The target was a HicB-like antitoxin of toxin-antitoxin system domain-containing protein from Candidatus Diapherotrites, possibly just one domain of it.

Target sequence: MVGVYEVVIEKETETGQYYATVPLLPGCYSYADTLEGLVENMKEAISLHLEVLKEKNEFISNNEVFGLVKVSV

Starting antibody Fv, numbered sequentially along each chain: VH: QVQLQQPGADLVRPGVSVKLSCKASGYNFTSYDMNWVKQRPGQGLEWIGMIRPKNGEIRLSQKFKDKATLTVDKSSSTAYMQLSSPTSEDSAVYYCARDANSPEAEAYWGQGTLVTVSA VL: DIVLTQSPASLTVSLGQRATISCRASKSVKLVDLNLFEWYQQKPGQPPKLLIYRASNKASGIPARFSGSGSRTDFTLTINPVEADDVATYYCQQFMYGLATFGGGTKLEIK

Backbone model:
């Protein structure tokens, strides 16, 4: 399975570390010291995730990531 | 079948560094992080650290920064942990483990190596 | 580092009863929508065995009587009903920021 996947990135303010998850691939997660390193690590994590889904004959969500908004409370 | 093979025991003299091995089989060694965990007799689990075999990235518990050195040999699918300057406090079972941070959400543990530091 | 505080340290229950084990993290272990949090079971002389991953998902082969709940800082493992095979020590673990820690453990015994 090949494609483009949205990655949600957080930066931990105390350490400066980057962390990310993939909304369409539950449990897909990685981290790195730099944003550039995070992108590389996420490519690897996504690739592994897709490989395992294919091996298990499992389904990726039909949903799409439509956007991000900020909401005040 | 995923397996992590560790020697059952290692008898170590105080101050003589020891290098523990963990041979992985049944999966692509470079695709998954390898963790090391200490457990003293009758005590709880202590996470030592993790190494990412693909790029050599390491995370270590602060307690073990000056005690443990993590390495891998990709060609033999083997992870290593070296304990520097062992004391009686280092006498414990040491596990290697592939954690559940993976698409399979499956954890695999070695049977552990009992390290005994004797006078 | 994130400290995990388990309670109680030991728990004695009758067969067929409910056991509830608590784990509290000193900082949130939730990344976006993902709790980086697990429960392990360990019997004497054996390595730990994964019970629950991502706070609430049963690992493969784990009986339905085990369940996990909670989010961010407060997590619970429930065993209901308790069976003789459940005599073990239970550990919570988090791995937020690639830096894992374990809770102190809870020893479960049967009356």
């Amino acid at each position: 399975m090949v494609g483009v996947y949205e990655v949600v990135i957080e930066k931990e303010t105390e350490t400066g570390q980057y962390y990310a998850t993939v909304p369409l691939l539950p449990g897909c997660y990685s981290y790195a010291d730099t944003l550039e390193g995070l992108v590389e690590n996420m490519k690897e994590a996504i690739s592994l995730h897709l490989e395992v889904l294919k091996e298990k004959n499992e389904f990726i969500s039909n949903n799409e990531v439509f956007g991000l908004v900020k909401v005040s409370v | 079948q995923v397996q992590l093979q560790q020697p059952g025991a290692d008898l170590v003299r105080p101050g003589v560094s020891v290098k523990l091995s963990c041979k992985a089989s049944g999966y692509n060694f470079t695709s998954y992080d390898m963790n090391w965990v200490k457990q003293r007799p009758g005590q709880g689990l202590e996470w030592i650290g993790m190494i990412r075999p693909k790029n050599g990235e390491i995370r270590l518990s602060q307690k073990f920064k000056d005690k443990a050195t993590l390495t891998v040999d990709k060609s033999s699918s083997t992870a290593y942990m070296q304990l520097s300057s062992p004391t009686s406090e280092d006498s414990a079972v040491y596990y290697c483990a592939r954690d559940a941070n993976s698409p399979e959400a499956e954890a695999y543990w070695g049977q552990g190596t009992l390290v005994t530091v004797s006078a | 580092d994130i400290v995990l505080t388990q309670s109680p340290a030991s728990l004695t229950v009758s067969l067929g009863q409910r056991a509830t084990i608590s784990c509290r993290a000193s900082k949130s272990v939730k990344l976006v929508d993902l709790n980086l949090f697990e429960w392990y079971q360990q019997k004497p002389g054996q390595p730990p065995k994964l019970l629950i991953y991502r706070a609430s998902n049963k690992a493969s082969g784990i009986p339905a009587r085990f369940s996990g709940s909670g989010s961010r800082t407060d997590f619970t493992l429930t065993i209901n009903p308790v069976e003789a095979d459940d005599v073990a020590t239970y550990y919570c673990q988090q791995f937020m920021y690639g830096l894992a820690t374990f809770g102190g453990g809870t020893k479960l015994e049967i009356k």

All structures and binding effects described here were computed, not measured.

The first trial, light Leu31→Ile/Tyr97→Leu, strengthened the modelled interaction and became the running best. In CDR-L1, Ile31 kept the packing against target Tyr19 and Tyr29 but gave up Glu10 and Thr21. In CDR-L3, Leu97 still lay against target Glu12 and Tyr19, and it added Gln17 and a backbone hydrogen bond to Tyr29. The smaller side chain may have let that loop settle against the target's strands, though either change could have supplied the gain.

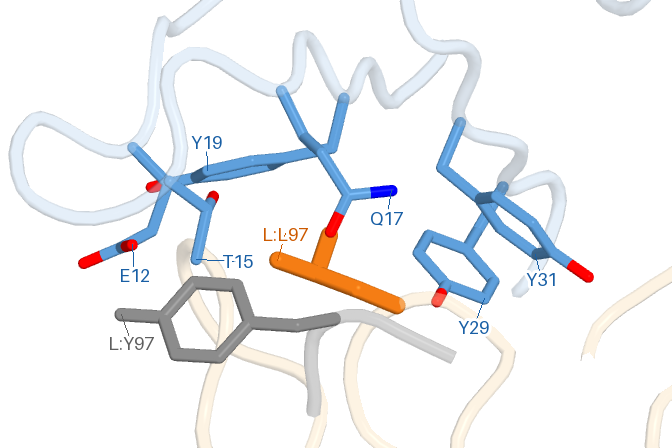
Light Tyr97→Leu near target Glu12, Gln17, Tyr19 and Tyr29, with the old side chain gray, the new one orange and target residues blue. Only one of the repeated predictions is pictured each time, with dashes for its possible hydrogen bonds; the text goes by what most predictions agree on, which may be fewer bonds.

With heavy Ser31→Arg the modelled interaction grew stronger again, and the change was kept. This CDR-H1 serine had only packed against Leu48 on a target helix. Arginine retained that contact, formed salt bridges to Glu44 and Glu51, and hydrogen-bonded to Ser47. Its long reach and broad, positively charged tip seemed well suited to two acids spaced two helical turns apart.

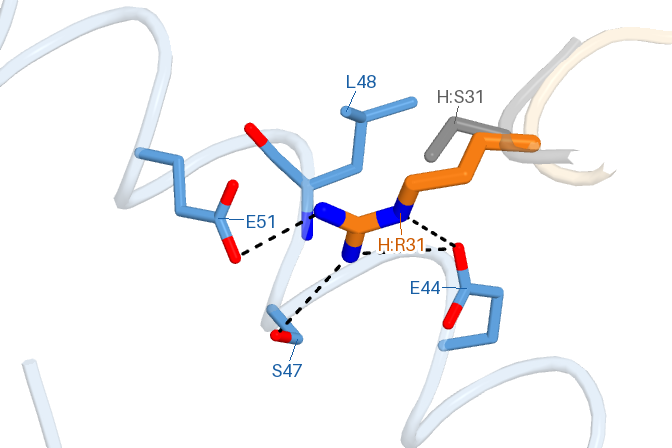
Heavy Ser31→Arg with target Glu44, Ser47, Leu48 and Glu51.

Heavy Glu104→Tyr/light Leu97→Phe weakened the modelled interaction, so the running best stood. In CDR-H3, Tyr104 traded target Val52 for Lys56 and Glu58, while neighbouring Pro103 came off target Leu48. Light Phe97 packed much as leucine had but lacked the backbone hydrogen bond to target Tyr29. Either ring might have unsettled its loop.

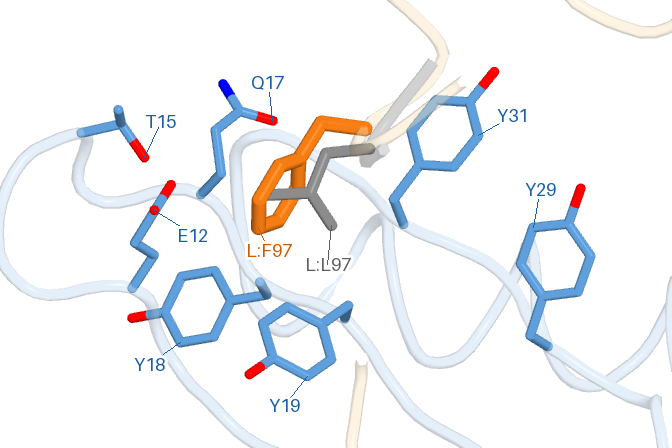
Light Leu97→Phe among target Glu12, Gln17, Tyr19 and Tyr29.

Next came light Gly98→Val, and the modelled interaction became much weaker. This CDR-L3 glycine had only grazed target Tyr29 and Tyr31, whereas valine packed against Tyr31. The added contact did not explain the loss; perhaps the loop needed glycine's small size or backbone freedom.

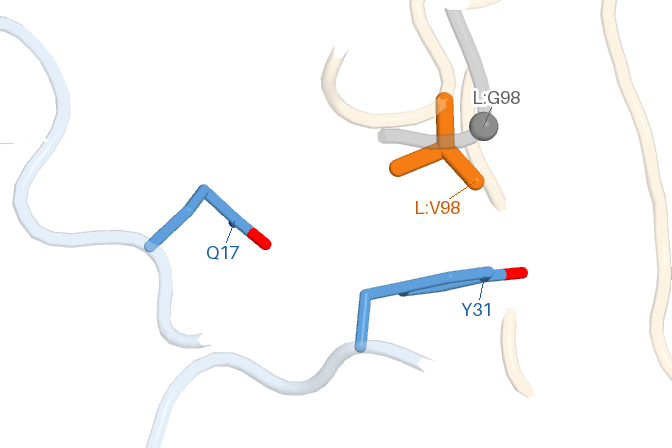
Light Gly98→Val beside target Gln17 and Tyr31.

Heavy Arg31→Tyr/light Lys27→Tyr left the modelled interaction far weaker. Heavy Tyr31 kept only the packing on target Leu48. In CDR-L1, Tyr27 made a hydrogen bond to target Glu12 where lysine had formed salt bridges to Glu12 and Glu14. Removing positive charge opposite two acidic patches was the likely cost, although their shares could not be separated.

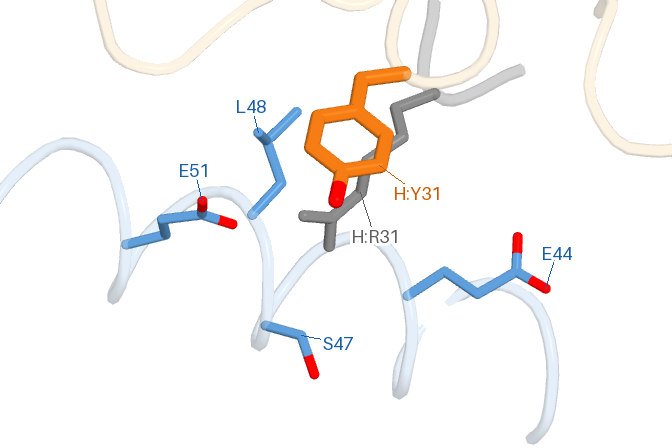
Heavy Arg31→Tyr with target Glu44, Ser47, Leu48 and Glu51.

The trial of heavy Arg31→Lys/Tyr32→Leu also weakened the modelled interaction sharply. Lysine preserved the charge but held only target Glu44, losing Ser47, Leu48 and Glu51. Next to it in CDR-H1, Leu32 packed against target Leu48 as tyrosine had, yet heavy Arg52, Asn55 and Arg59 each lost a hydrogen bond to the target.

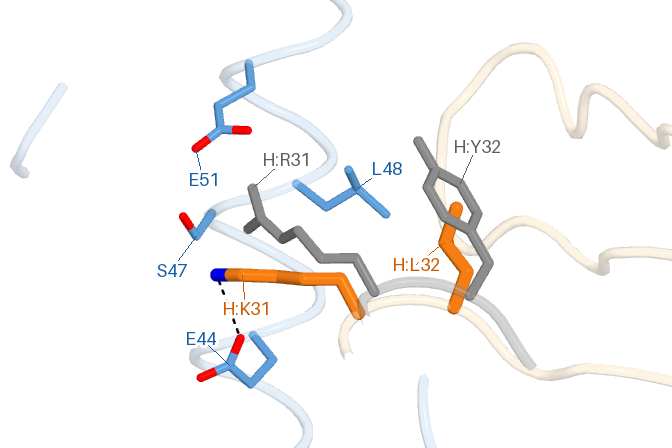
Heavy Arg31→Lys/Tyr32→Leu near target Glu44, Leu48 and Glu51.

Heavy Arg31→Lys/Met50→Leu gave a weaker modelled interaction. This time lysine held target Glu51 and Leu48 but missed Glu44 and Ser47, suggesting that its single amino group could not span both acids. In CDR-H2, Leu50 merely brushed target Tyr31, against which methionine had packed, and this may also have contributed.

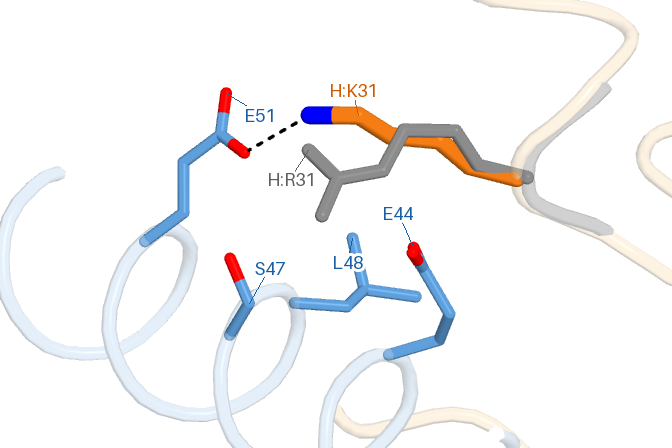
Heavy Arg31→Lys facing target Glu44, Ser47, Leu48 and Glu51.

After heavy Tyr32→Asp/Pro103→Lys, the modelled interaction was much weaker. Asp32 lost target Leu48 and found no stable partner. In CDR-H3, proline had rested on target Leu48, His49 and Val52, but lysine kept only His49. Both changes put charge against a largely nonpolar stretch of helix, which probably suited it poorly.

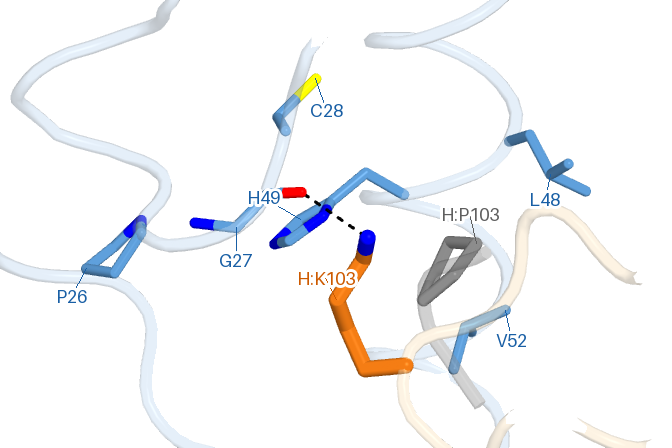
Heavy Pro103→Lys near target Leu48, His49 and Val52.

Heavy Tyr32→Leu/light Leu36→Tyr produced a large drop in the strength of the modelled interaction. Heavy Leu32 no longer held target Leu48, and heavy Pro103 slipped off His49. In CDR-L1, Tyr36 packed against target Tyr29 as leucine had, although light Leu34 lost its own contact with that ring.

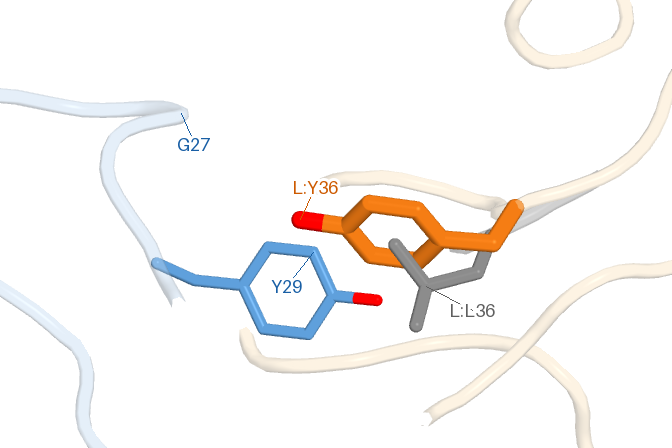
Light Leu36→Tyr beside target Gly27 and Tyr29.

When heavy Tyr32→Leu/Arg52→Leu was tried, the modelled interaction weakened. Leu32 scarcely reached target Leu48. In CDR-H2, Leu52 could not replace arginine's hydrogen bonds to target Ser30 and Tyr31, and heavy Asn55 and Glu57 lost theirs to Asn41. These contacts did not explain why the penalty was smaller than in the other trials with heavy Leu32.

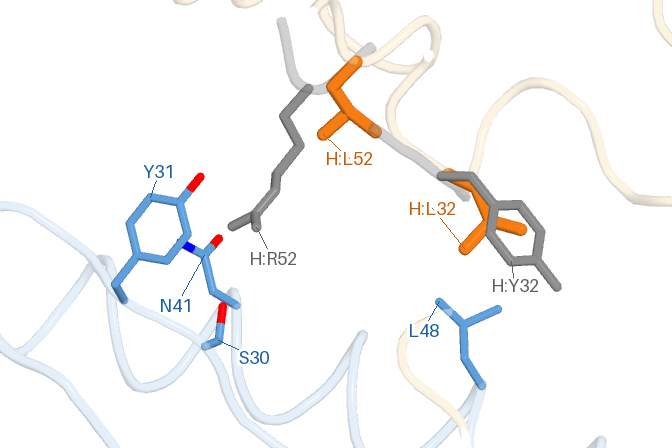
Heavy Tyr32→Leu/Arg52→Leu with target Ser30, Tyr31, Asn41 and Leu48.

Light Leu36→Tyr on its own left the modelled interaction about the same and was not kept. Tyrosine again took over the packing against target Tyr29; heavy Asn101 gained a hydrogen bond to that residue while light Leu34 lost contact with it. This tolerance pointed to heavy Tyr32→Leu as the main liability when the two had been combined.

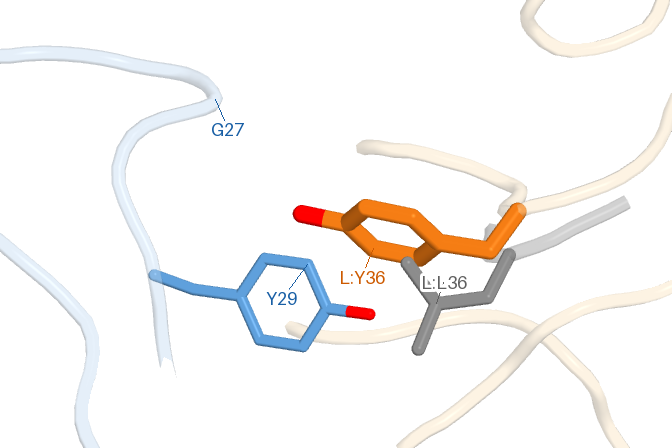
Light Leu36→Tyr with target Gly27 and Tyr29.

The single change heavy Arg31→Asn made the modelled interaction much weaker. Short and neutral, asparagine still touched target Leu48 but lost Glu44, Ser47 and Glu51, and heavy Lys54 lost its salt bridge to Glu44 too. Polarity alone evidently could not substitute for arginine's charge and reach.

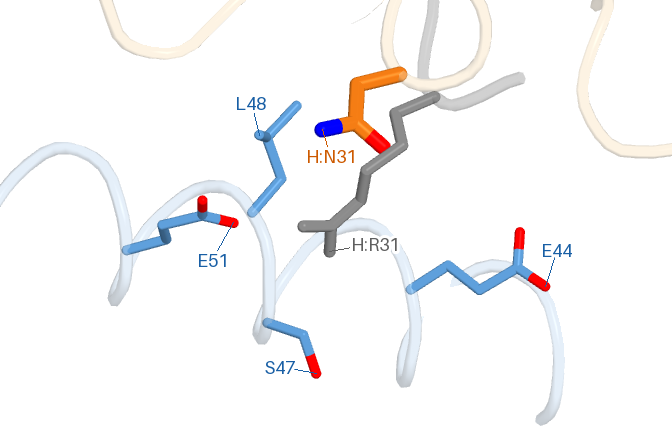
Heavy Arg31→Asn opposite target Glu44, Ser47, Leu48 and Glu51.

Heavy Tyr32→Gln likewise weakened the modelled interaction greatly. Glutamine made only glancing contact with target Leu48, and heavy Arg52 and Asn55 lost hydrogen bonds to target Ser30 and Asn41. Since leucine had fared poorly here even when it touched Leu48, the tyrosine ring may also have helped position the surrounding loops.

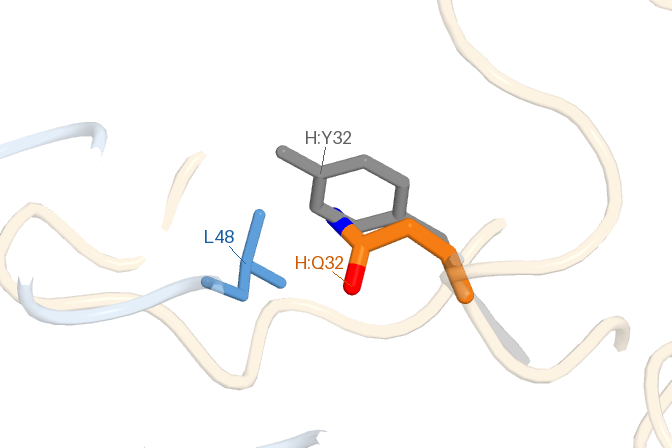
Heavy Tyr32→Gln beside target Leu48.

With light Leu97→Ile, the modelled interaction was essentially unchanged, and leucine stayed. Isoleucine lost target Glu12 but kept Gln17, Tyr19 and the backbone hydrogen bond to Tyr29. Either aliphatic shape appeared to fit, and packing on Glu12 seemed dispensable.

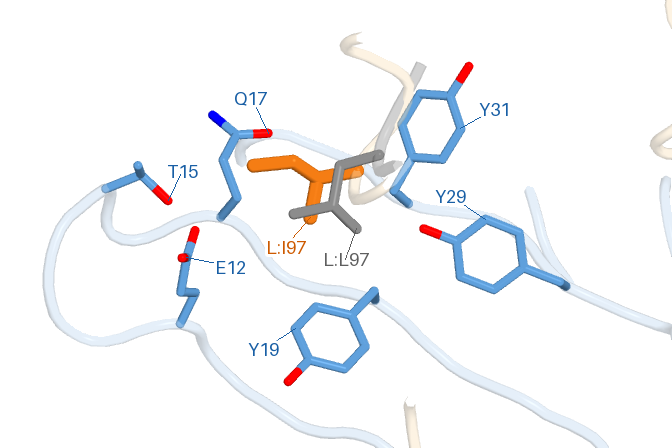
Light Leu97→Ile among target Glu12, Gln17, Tyr19 and Tyr29.

Light Arg54→Thr/Gly98→Leu resulted in a far weaker modelled interaction. Arg54, in CDR-L2, had just skimmed target Pro26 and Gly27, as Gly98 had Tyr29 and Tyr31. The variant could not be placed reliably on the target, so no new contacts could be read. Bulk at light 98 was a plausible cause, given the valine result, but the threonine could not be cleared.

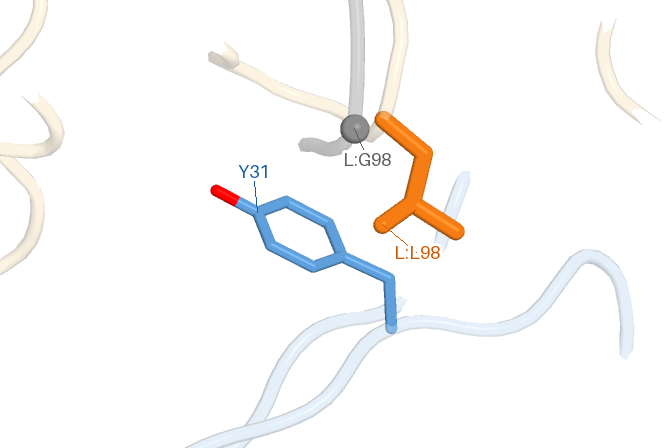
Light Gly98→Leu near target Tyr31.

For heavy Pro53→Ile/light Val32→Arg, the modelled interaction came out stronger, and both changes entered the running best. Heavy 53, in CDR-H2, had no consistent target contact before or after. In CDR-L1, valine had hardly reached target Glu10 and Thr21, whereas arginine lay against Val8 and Thr21 and hydrogen-bonded to the latter. That made arginine the more visible explanation, though an indirect effect of the isoleucine remained possible.

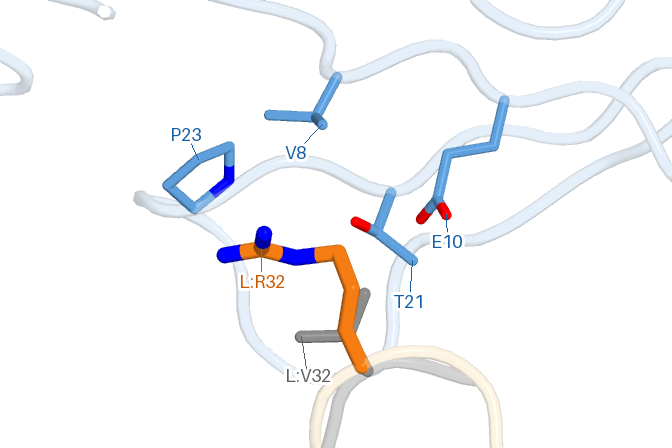
Light Val32→Arg with target Val8, Glu10 and Thr21.

Light Arg32→Met/Gly98→Ala weakened the modelled interaction relative to this new running best. Methionine packed against target Val8, Glu10 and Thr21 but lost the hydrogen bond. Ala98 pressed on target Tyr31, as valine had. The missing polar tip, the added methyl group or both could have been responsible.

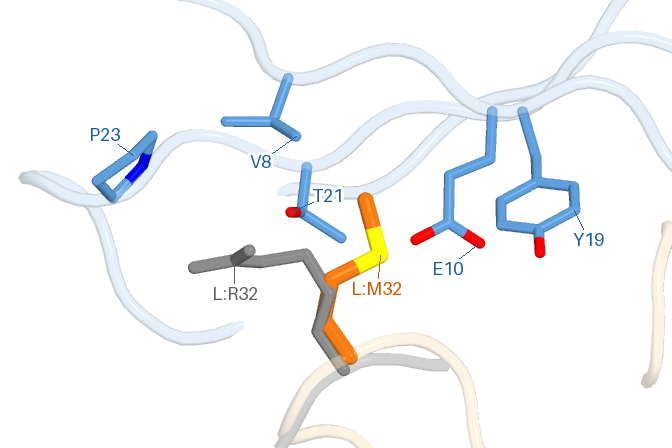
Light Arg32→Met against target Val8, Glu10 and Thr21.

Heavy Arg31→Lys/light Leu34→His gave a weaker modelled interaction as well. Lysine again managed just one salt bridge, to target Glu51. In CDR-L1, His34 kept target Gly27 but exchanged Tyr29 for Pro26, so the variant gave up side-chain contacts on both the helix and the strands.

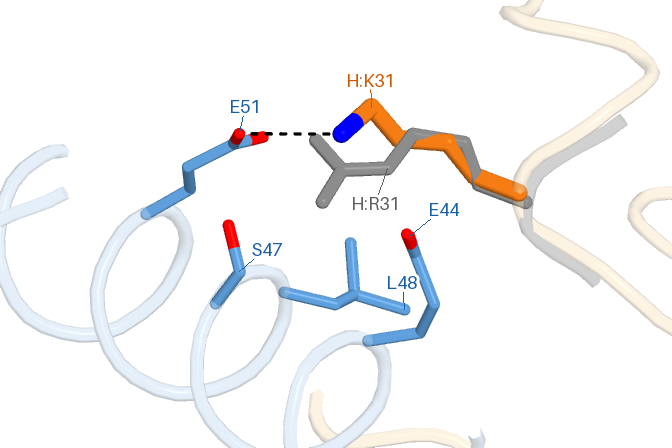
Heavy Arg31→Lys near target Glu44, Ser47, Leu48 and Glu51.

The best design overall carried heavy Ser31→Arg/Pro53→Ile and light Leu31→Ile/Val32→Arg/Tyr97→Leu. Its modelled interaction was far stronger than that of the starting design, with moderate confidence in the predicted interface.

Final sequence: VH: QVQLQQPGADLVRPGVSVKLSCKASGYNFTRYDMNWVKQRPGQGLEWIGMIRIKNGEIRLSQKFKDKATLTVDKSSSTAYMQLSSPTSEDSAVYYCARDANSPEAEAYWGQGTLVTVSA VL: DIVLTQSPASLTVSLGQRATISCRASKSVKIRDLNLFEWYQQKPGQPPKLLIYRASNKASGIPARFSGSGSRTDFTLTINPVEADDVATYYCQQFMLGLATFGGGTKLEIK

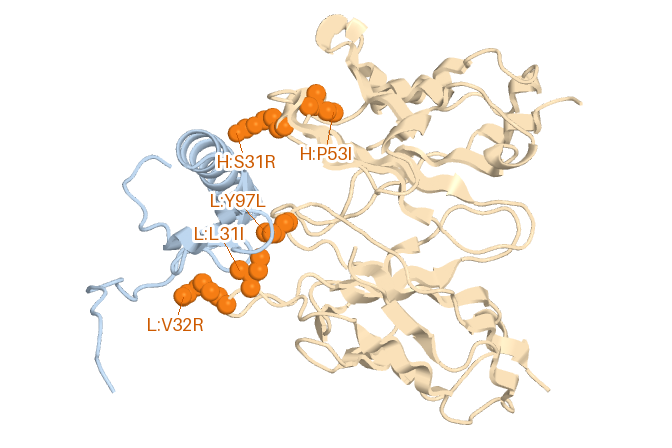
The final complex, with the target pale blue, the binder pale orange and side chains that differ from the start as orange spheres.

On the target's helix, the predictions favored arginine at heavy 31, bridging Glu44 and Glu51, and tyrosine at heavy 32 against Leu48. These were the best-supported preferences. Heavy Pro103 covered target Leu48, His49 and Val52, while heavy Arg52, Lys54, Asn55, Glu57 and Arg59 supplied surrounding polar contacts, mostly untested.

On the target's strands, the predictions favored aliphatic packing around Tyr19 and Tyr29, from light Ile31, Leu34 and either leucine or isoleucine at 97; light 36 accepted leucine or tyrosine. Light Lys27 opposite target Glu12 and Glu14, and light Arg32 reaching Val8 and Thr21, also appeared useful, though that evidence came from paired changes.

The predictions argued against shortening or neutralizing heavy Arg31, replacing the ring of heavy Tyr32, placing charge on the helix's nonpolar patch, or giving light Gly98 a side chain, even one that added contact with the target.